# Designing a nanobody against a DUF3842 family protein

The target is a bacterial protein of the DUF3842 family, possibly just one domain of it. The binder is a 114-residue nanobody. All structures and outcomes here are computed predictions, untested by experiment.

Target sequence: MKILIIDAQGGGMGRQLVTSVKKEFPQAEVGAVGTNSLATSNMLKAGADYAATGENAVLVGCRRSDVIIGPVGIAIADSMHGEITPAMAAAVGQSNAKKLLIPMNQCGNVIVGVKNTSMSYMIEAVTGQLREYVKGYVF

Starting nanobody: QVQLVESGGGLVQAGGSLRLSCAASGSDLTKFLTGWYRQAPGKQRELVAAIISANDSDYADSVKGRFTLSRDNAKNTVYLQMNSLKPEDTAVYYCNVKRYSEYWGQGTQVTVSS

Modelled complex:
């Protein structure tokens, strides 16, 4: 099972995602792609099995992964202060991978219907979805 | 290159218990999606139980509450404890591991007499 985690800016969410996913799913290969070197470095230090930086790494990673995880902005062109290119957003959206997108209000985008946006709640929600994914993958 | 050796099968009376073992060599089992499958005569191979995460396992509905997965990481071995066995549990049981490639054991026969 190949999991791709994409993050931008400081990589704080990505770092926490890598830590939690590697701890709970040691059987998964976790790749990390940052839009910048700081995000990439933080995710690699958190225990990603491999890491890369930049647009083409996102495009390639989206084609090779079973699950893509990251802030919802990774699927929105020009989001995250311009760190998400149109090509990146398209690659995420067009991928056959299951997308686990963390809803966050940012840069004029509001995700309606979301009550709890704490990082810890969202990460536990992601690992919950991964448990269900693995059940469907084996059964 | 992972090699899997199942053991612990045999003949048992209905209501009895068996413990199946799958010893792995060549790689660390914790790096794989690990499970037990079974195939009864004239039926398709079906998943019986799988390790879902570090702290969670899941089971086919037909065996829930009777079968339990466990693992001994020091011995690189996974176990299937089978309690309250029924004649319909009669099958060849296979250990399976999956990451980049899929590996199967040779299978162990379980026969439950009424």
């Amino acid at each position: 099972m190949k999991i791709l985690i994409i993050d931008a800016q400081g990589g704080g969410m990505g770092r926490q995602l890598v830590t939690s996913v590697k701890k709970e799913f040691p059987q998964a290969e976790v790749g990390a792609v940052g839009t910048n070197s700081l995000a990439t470095s933080n995710m690699l230090k958190a225990g990603a099995d491999y890491a890369a930086t930049g647009e083409n790494a996102v495009l390639v990673g989206c084609r090779r992964s079973d699950v893509i995880i990251g802030p919802v902005g990774i699927a929105i062109a020009d989001s995250m202060h311009g760190e998400i290119t149109p090509a990146m957003a398209a690659a995420v959206g067009q991928s056959n991978a299951k997308k686990l997108l963390i809803p966050m209000n940012q840069c004029g985008n509001v995700i309606v219907g979301v009550k709890n946006t704490s990082m810890s709640y969202m990460i536990e929600a992601v690992t919950g979805q991964l448990r269900e994914y693995v059940k469907g993958y084996v059964f | 290159q992972v090699q899997l050796v199942e053991s612990g099968g045999g003949l048992v009376q209905a209501g009895g218990s068996l413990r199946l073992s799958c010893a792995a060599s060549g790689s660390d089992l914790t790096k794989f999606l690990t499970g037990w499958y079974r195939q009864a005569p004239g039926k398709q191979r079906e998943l019986v139980a799988a390790i879902i995460s570090a702290n969670d396992s899941d089971y086919a509905d037909s065996v829930k509450g009777r079968f339990t997965l466990s693992r001994d990481n020091a011995k690189n071995t996974v176990y299937l404890q089978m309690n309250s066995l029924k004649p319909e549990d009669t099958a060849v049981y296979y250990c399976n591991v999956k990451r980049y490639s899929e590996y199967w054991g040779q299978g162990t026969q379980v026969t439950v007499s009424s």

The site joins two stretches of the target: a helix end and loop running from Lys22 to Glu29, and the C-terminal region from Arg131 to Phe139. Numbering is sequential along each chain, without an antibody scheme.

The nanobody meets this site largely through its CDR2 loop, where Ile52 rests against the target's Arg131, Val134 and Lys135 and makes a backbone hydrogen bond to its Gln27. CDR1, CDR3 and framework Leu47 also make contact. Every mutation is in the binder, and each variant is built on and compared with the working design, the best so far.

## 1. Lys31, Ala50, Ala54 and Asp58

Is the variant with valine in place of Lys31 and Ala50, asparagine in place of Ala54 and tryptophan in place of Asp58 a stronger binder?

No, it is predicted to be weaker and is set aside. In CDR2, Asn54 and the unchanged Ser53 gain hydrogen bonds to the target's Lys23 backbone and Glu24, respectively. However, Val50 only grazes the target's Val138, where alanine packed, and Trp58 loses aspartate's contact with the target's Lys135. These losses may outweigh the new bonds.

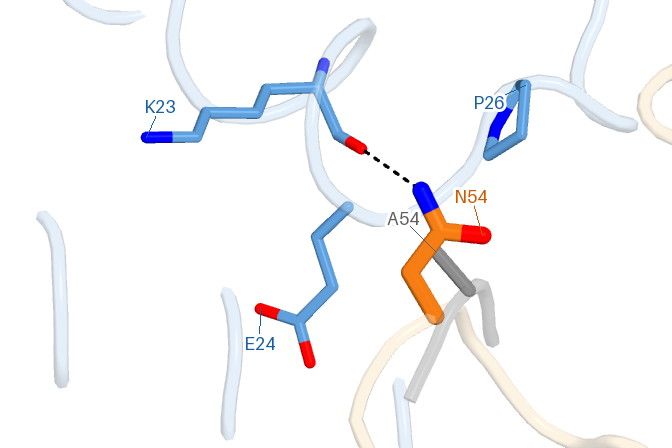
Asparagine (orange) in place of Ala54 (gray), with the target's Lys23, Glu24 and Pro26 (blue). Here and below, any dashes link polar atoms that lie close in one sampled model; the description keeps to bonds found in a majority of the models.

## 2. Tyr100

Is lysine in place of Tyr100 affinity-enhancing, affinity-reducing or affinity-neutral?

Roughly neutral, by prediction, so tyrosine stays. This CDR3 tyrosine packs against the target's Glu29 and hydrogen-bonds to it, while lysine hardly reaches it despite their opposite charges. New hydrogen bonds from the binder's Thr30 and Arg99 to the backbone of the target's Gln27 may compensate.

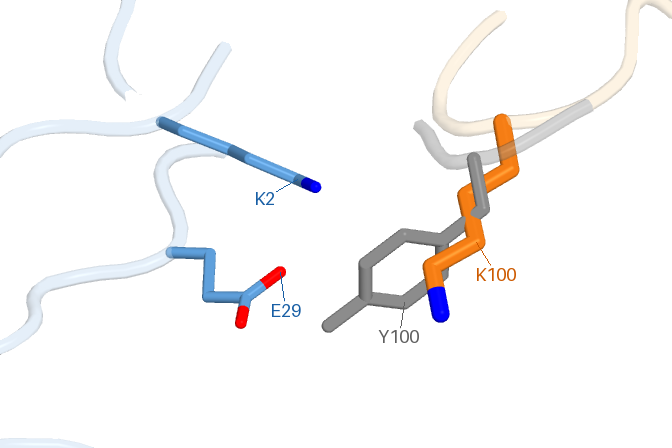
Lysine in place of Tyr100, with the target's Lys2 and Glu29.

## 3. Ala54, Asp58, Tyr59 and Lys98

Is binding worse or better with serine in place of Ala54, glutamate in place of Asp58 and Tyr59, and tyrosine in place of Lys98?

Far worse, the prediction says, and the variant is dropped. It has no reliable placement on the target, so its contacts cannot be read. Ala54 and Asp58 hold opposite sides of the site, at the target's Glu24 and at its Lys135 and Phe139. Disturbing both may be too much.

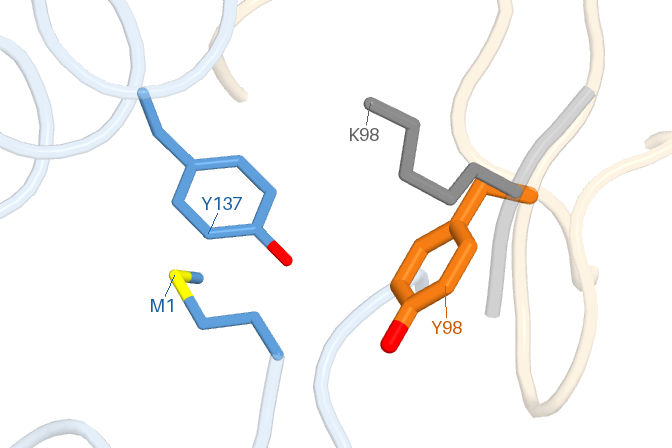
Tyrosine in place of Lys98, overlaid on the working design's pose, with the target's Met1 and Tyr137.

## 4. Leu33, Asp56 and Tyr59

Do valine in place of Leu33, glutamate in place of Asp56 and isoleucine in place of Tyr59 push affinity up or down?

Predicted affinity goes far down, and none is kept. Leu33 in CDR1 lies against the target's Tyr137 and Val138, which the shorter valine might struggle to reach; the other two original residues only skim the target. With the new binding mode uncertain, this remains a guess.

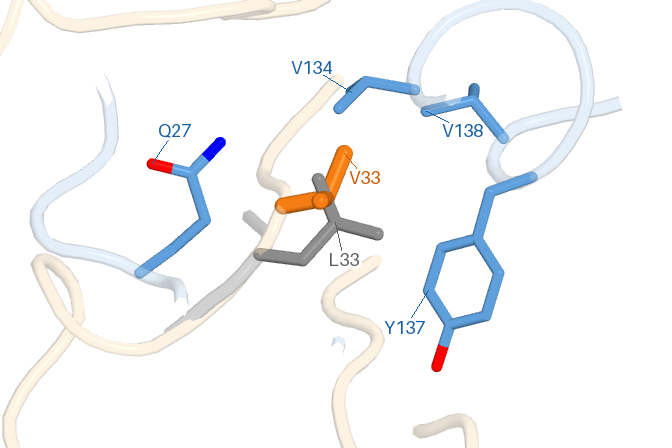
Valine in place of Leu33, with the target's Gln27, Val134, Tyr137 and Val138.

## 5. Ile52, Ser53, Asp56 and Tyr59

Do leucine in place of Ile52 and Tyr59, aspartate in place of Ser53 and serine in place of Asp56 tend to improve or spoil binding?

They are expected to spoil it badly and are discarded. No convincing complex emerges. Leucine changes the branching at the closely packed position 52, and Asp53 would bring negative charge beside the target's Glu24. Either could be responsible.

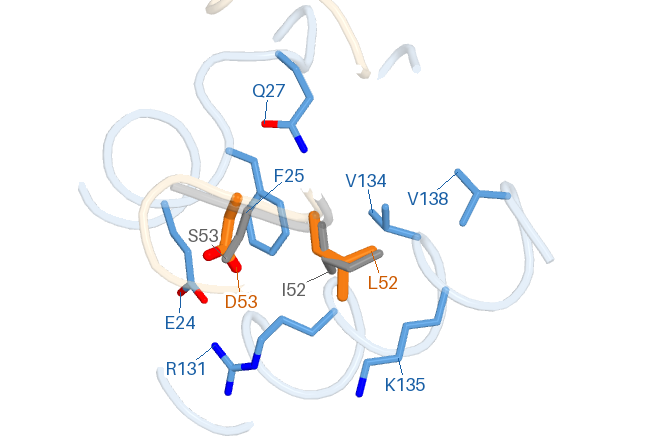
Leucine in place of Ile52 and aspartate in place of Ser53, overlaid on the working design's pose, with target residues including Glu24, Phe25 and Val134.

## 6. Ser53

Does the variant with glutamate in place of Ser53 lose affinity?

Yes, a large loss is predicted, and serine stays. The small serine nestles against the target's Glu24 and Phe25, whereas the variant finds no dependable fit. Glutamate's length, its repulsion from Glu24, or both could explain why this single mutation costs so much.

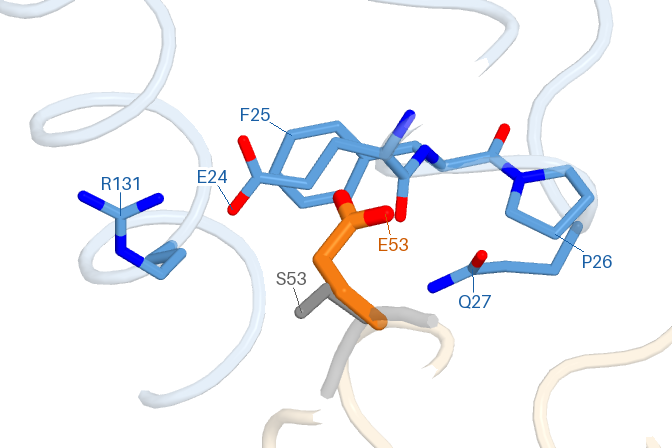
Glutamate in place of Ser53, overlaid on the working design's pose, with target residues including Glu24, Phe25 and Arg131.

## 7. Tyr59

Is the variant with alanine in place of Tyr59 a stronger binder?

Yes, it is predicted to be stronger and becomes the working design. Both residues merely brush the target's Phe139, so the gain looks indirect. The binder's Ala50 now packs against Phe139, Thr30 forms a backbone hydrogen bond with the target's Gln27, and Leu33 trades the target's Val138 for Gln27. Removing the ring may let the nanobody settle differently.

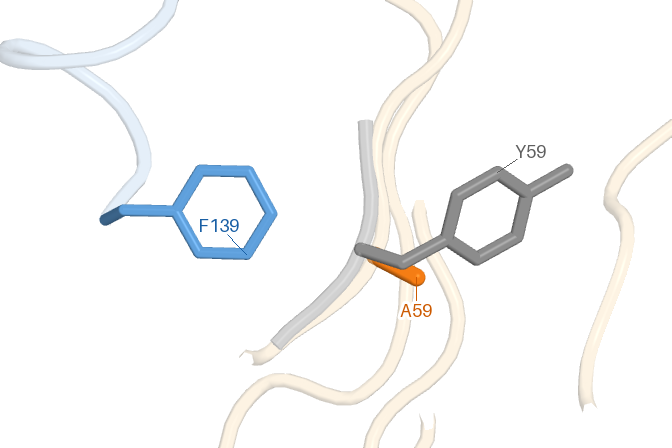
Alanine in place of Tyr59, with the target's Phe139.

## 8. Leu33, Ala50, Ser53 and Tyr100

How would you categorise phenylalanine in place of Leu33, proline in place of Ala50, tyrosine in place of Ser53 and isoleucine in place of Tyr100?

As strongly affinity-reducing in the prediction, so they are left behind. All four positions touch the target beforehand, and the complex is unresolved afterwards. Rings at 33 and 53 may crowd the interface, and proline may distort the backbone near the target's Val138 and Phe139.

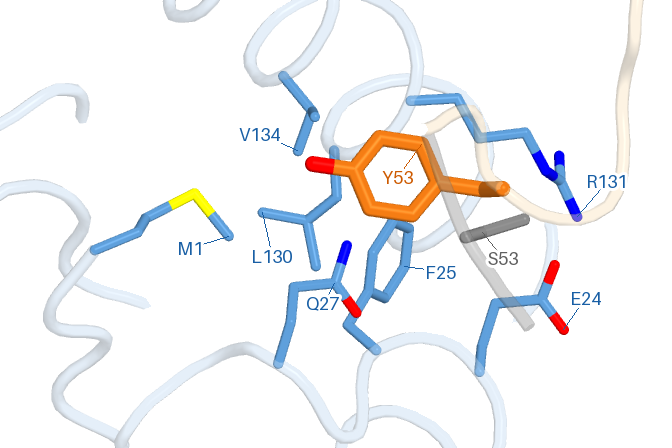
Tyrosine in place of Ser53, overlaid on the working design's pose, with target residues including Glu24, Phe25 and Arg131.

## 9. Leu33

Is binding worse or better with glutamine in place of Leu33?

It is computed to be much worse, and leucine is retained. Leucine packs against the target's Gln27 and Tyr137, while the glutamine variant cannot be placed with confidence. Swapping a hydrophobic side chain for a polar one may cost packing that this particular design depends on.

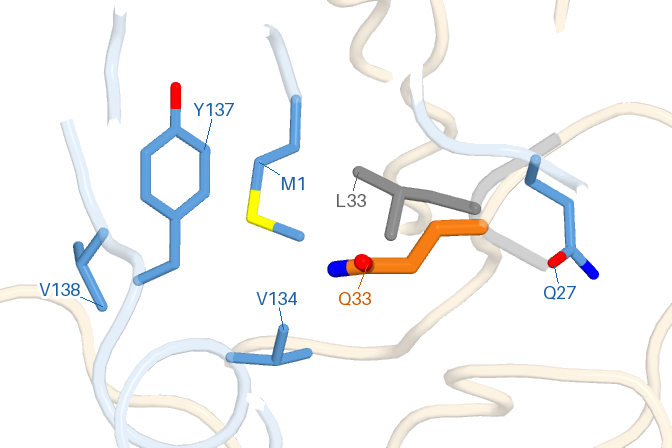
Glutamine in place of Leu33, with target residues including Gln27, Tyr137 and Val138.

## 10. Thr30, Asn55, Asp58 and Ala59

Which way does affinity move with serine in place of Thr30, aspartate in place of Asn55, asparagine in place of Asp58 and tyrosine in place of Ala59?

Steeply down, as modelled, and the variant is dropped, its position on the target unclear. Besides reversing the helpful Ala59 mutation, it removes a methyl group near the target's Pro26 and a negative charge near its Lys135. These effects cannot be separated.

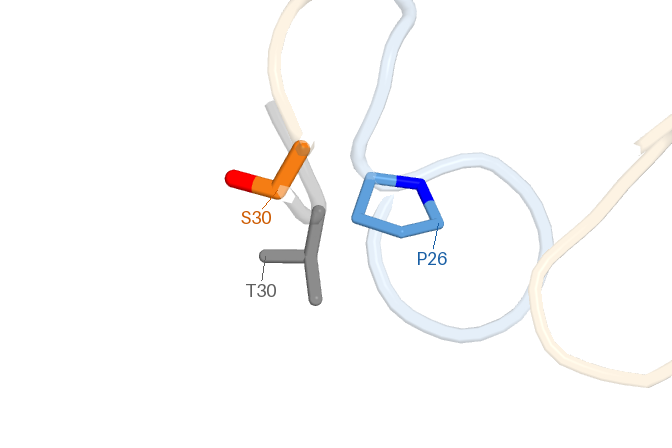
Serine in place of Thr30, with the target's Pro26.

## 11. Thr30, Phe32, Ile52 and Asp58

Is binding improved or spoiled by leucine in place of Thr30, glutamine in place of Phe32 and Ile52, and glutamate in place of Asp58?

Severely spoiled, by prediction, so the working design stands. No trustworthy arrangement appears. One suspect is polar Gln52, which replaces a hydrophobic side chain lying against the target's Val134, Arg131 and Lys135, though the other mutations may contribute.

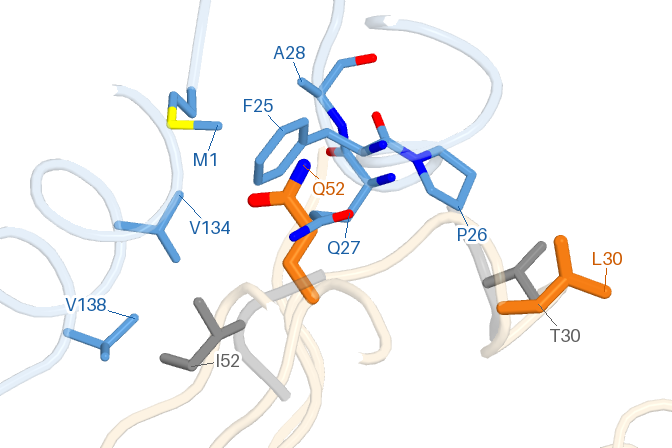
Glutamine in place of Ile52 and leucine in place of Thr30, overlaid on the working design's pose, with target residues including Pro26, Gln27 and Val134.

## 12. Ile51, Ala54 and Asp58

Does the variant with threonine in place of Ile51, lysine in place of Ala54 and serine in place of Asp58 lose affinity?

Yes, it is expected to lose a great deal and is not kept. Lys54 preserves the backbone hydrogen bond with the target's Glu24 but packs against its Pro26 instead. Ser58 lets go of the target's Lys135, and Thr51 loses isoleucine's faint contacts. The binder's Thr30 bond to Gln27 and Ala50 packing against Phe139 also vanish, suggesting a widespread loosening.

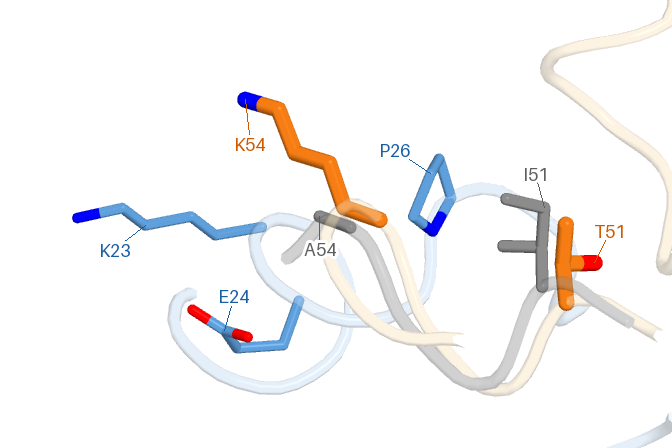
Lysine in place of Ala54 and threonine in place of Ile51, with the target's Lys23, Glu24 and Pro26.

## 13. Tyr100

Now that Ala59 is present, does lysine in place of Tyr100 make a stronger binder?

No, it is predicted to bind about as well, and tyrosine remains. Again the hydrogen bond and packing with the target's Glu29 give way to a glancing touch. No new contacts appear this time, which suggests that the tyrosine contributes little.

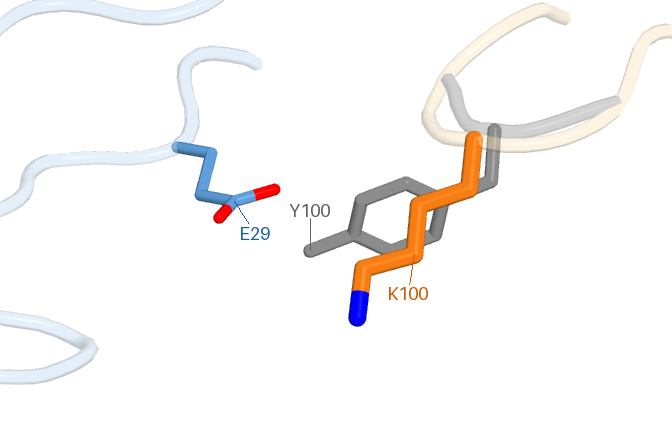
Lysine in place of Tyr100, with the target's Glu29.

## 14. Lys31, Ile52 and Ala54

Are tryptophan in place of Lys31, leucine in place of Ile52 and tyrosine in place of Ala54 affinity-enhancing, affinity-reducing or affinity-neutral?

Sharply affinity-reducing, as computed, and they are discarded. The variant settles into no clear binding mode. Large rings may crowd the target's Glu24 to Gln27 stretch, and Leu52 may fit its Val134 less well than isoleucine.

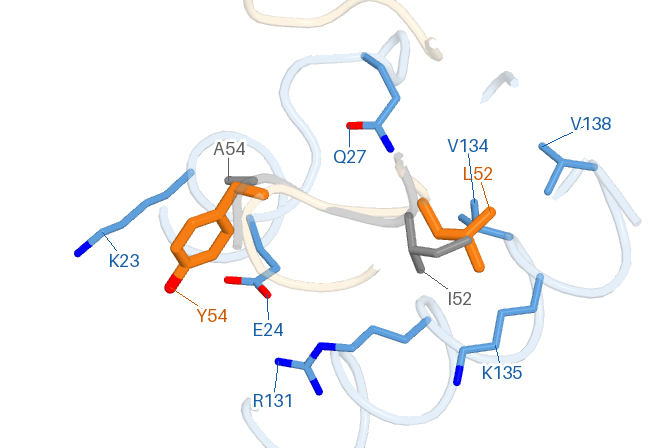
Leucine in place of Ile52 and tyrosine in place of Ala54, overlaid on the working design's pose, with target residues including Glu24, Gln27 and Val134.

## 15. Leu33, Ala54 and Tyr100

Is binding worse or better with glutamine in place of Leu33, valine in place of Ala54 and lysine in place of Tyr100?

Better, in the prediction, and all three enter the working design. Gln33 keeps contact with the target's Gln27 and exchanges its Tyr137 for Val138. Val54 retains the backbone bond and packing with the target's Glu24, while Lys100 has no lasting contact. Since Gln33 alone fares far worse and Lys100 alone changes little, the gain seems to need Val54 or the combination; the contacts do not show why.

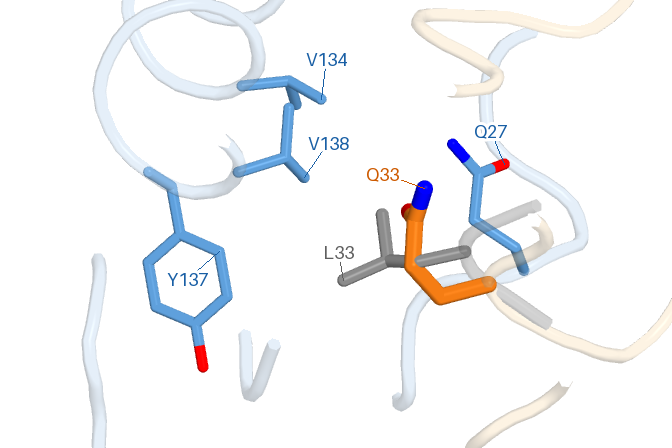
Glutamine in place of Leu33, with the target's Gln27, Val134, Tyr137 and Val138.

## 16. Asp28, Thr30, Thr34 and Asp56

Do lysine in place of Asp28, isoleucine in place of Thr30, valine in place of Thr34 and glutamate in place of Asp56 push affinity up or down?

Up, as modelled, and all four are carried forward. Glu56, longer than aspartate, turns a marginal contact with the target's Lys135 into a salt bridge. Hydrophobic Ile30 packs against the target's Pro26, which threonine had come to touch only lightly. Both plausibly help, though neither is tested alone. Positions 28 and 34 make no stable target contact before or after.

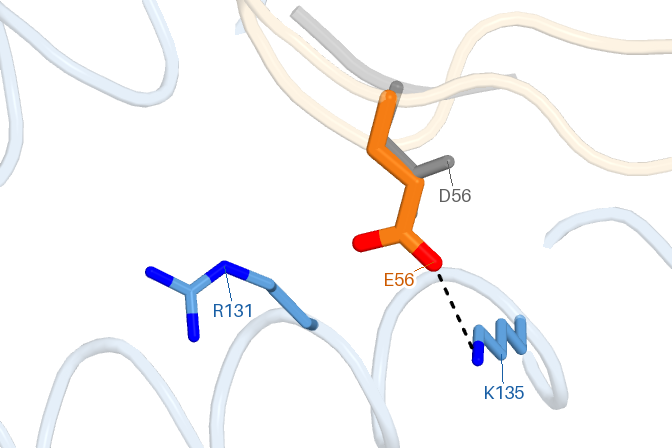
Glutamate in place of Asp56, with the target's Arg131 and Lys135.

## 17. Phe32, Gln33 and Val54

Do methionine in place of Phe32, leucine in place of Gln33 and alanine in place of Val54 tend to improve or spoil binding?

They are predicted to spoil it and are not adopted. Leu33 shifts back from the target's Val138 to its Tyr137. Ala54 keeps valine's partners, the target's Glu24 and Pro26, though with less surface to offer, and position 32 still only brushes its Gln27. The result fits Gln33 and Val54 working together, but Met32 could also matter.

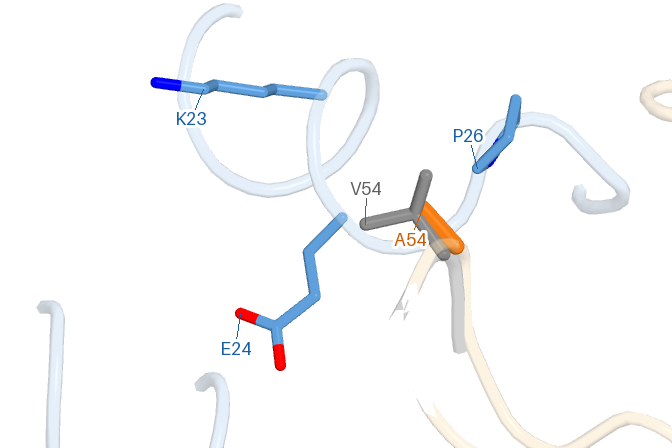
Alanine in place of Val54, with the target's Lys23, Glu24 and Pro26.

## The resulting design

Variant 16 is the best overall, with a confidently modelled interface and far better predicted binding than the start. It carries Lys28, Ile30, Gln33, Val34, Val54, Glu56, Ala59 and Lys100.

Final nanobody: QVQLVESGGGLVQAGGSLRLSCAASGSKLIKFQVGWYRQAPGKQRELVAAIISVNESDAADSVKGRFTLSRDNAKNTVYLQMNSLKPEDTAVYYCNVKRKSEYWGQGTQVTVSS

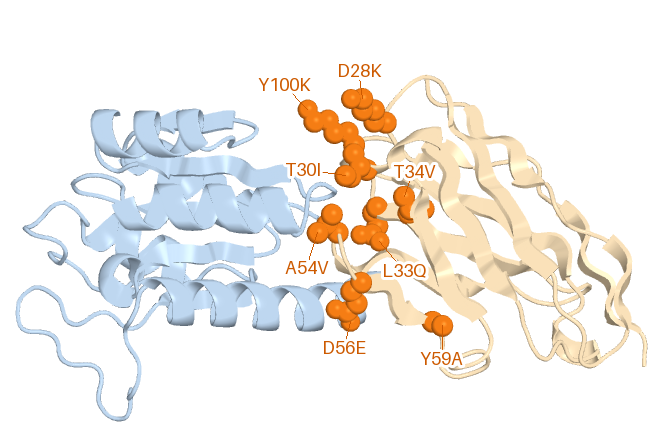
The final complex, with the target pale blue, the binder pale orange and the side chains that differ from the start as orange spheres.

## What does this target want from a binder?

The predictions favor a close-fitting CDR2: hydrophobic Ile52 against the target's Arg131, Val134 and Lys135, small Ser53 against its Glu24 and Phe25, and compact Val54 bonded through the backbone to Glu24. The binder's Leu47 and Ala50 cover the target's Val138 and Phe139, and Asp58 also touches Phe139.

Around this core, they favor hydrophobic Ile30 at the target's Pro26, acidic Glu56 reaching its Lys135, and alanine at 59. The binder's Arg99 bonds to the backbone of the target's Pro26 and Ala28 and forms a salt bridge with its Asp49, despite the like charge of its Lys22 nearby. Position 100 accepts tyrosine or lysine.

The clearest things to avoid are glutamate at 53 and Gln33 introduced alone, since that glutamine fares well only alongside Val54 and Lys100. Every variant that replaces Ile52 or Asp58 is also predicted to bind worse, although each carries other mutations too.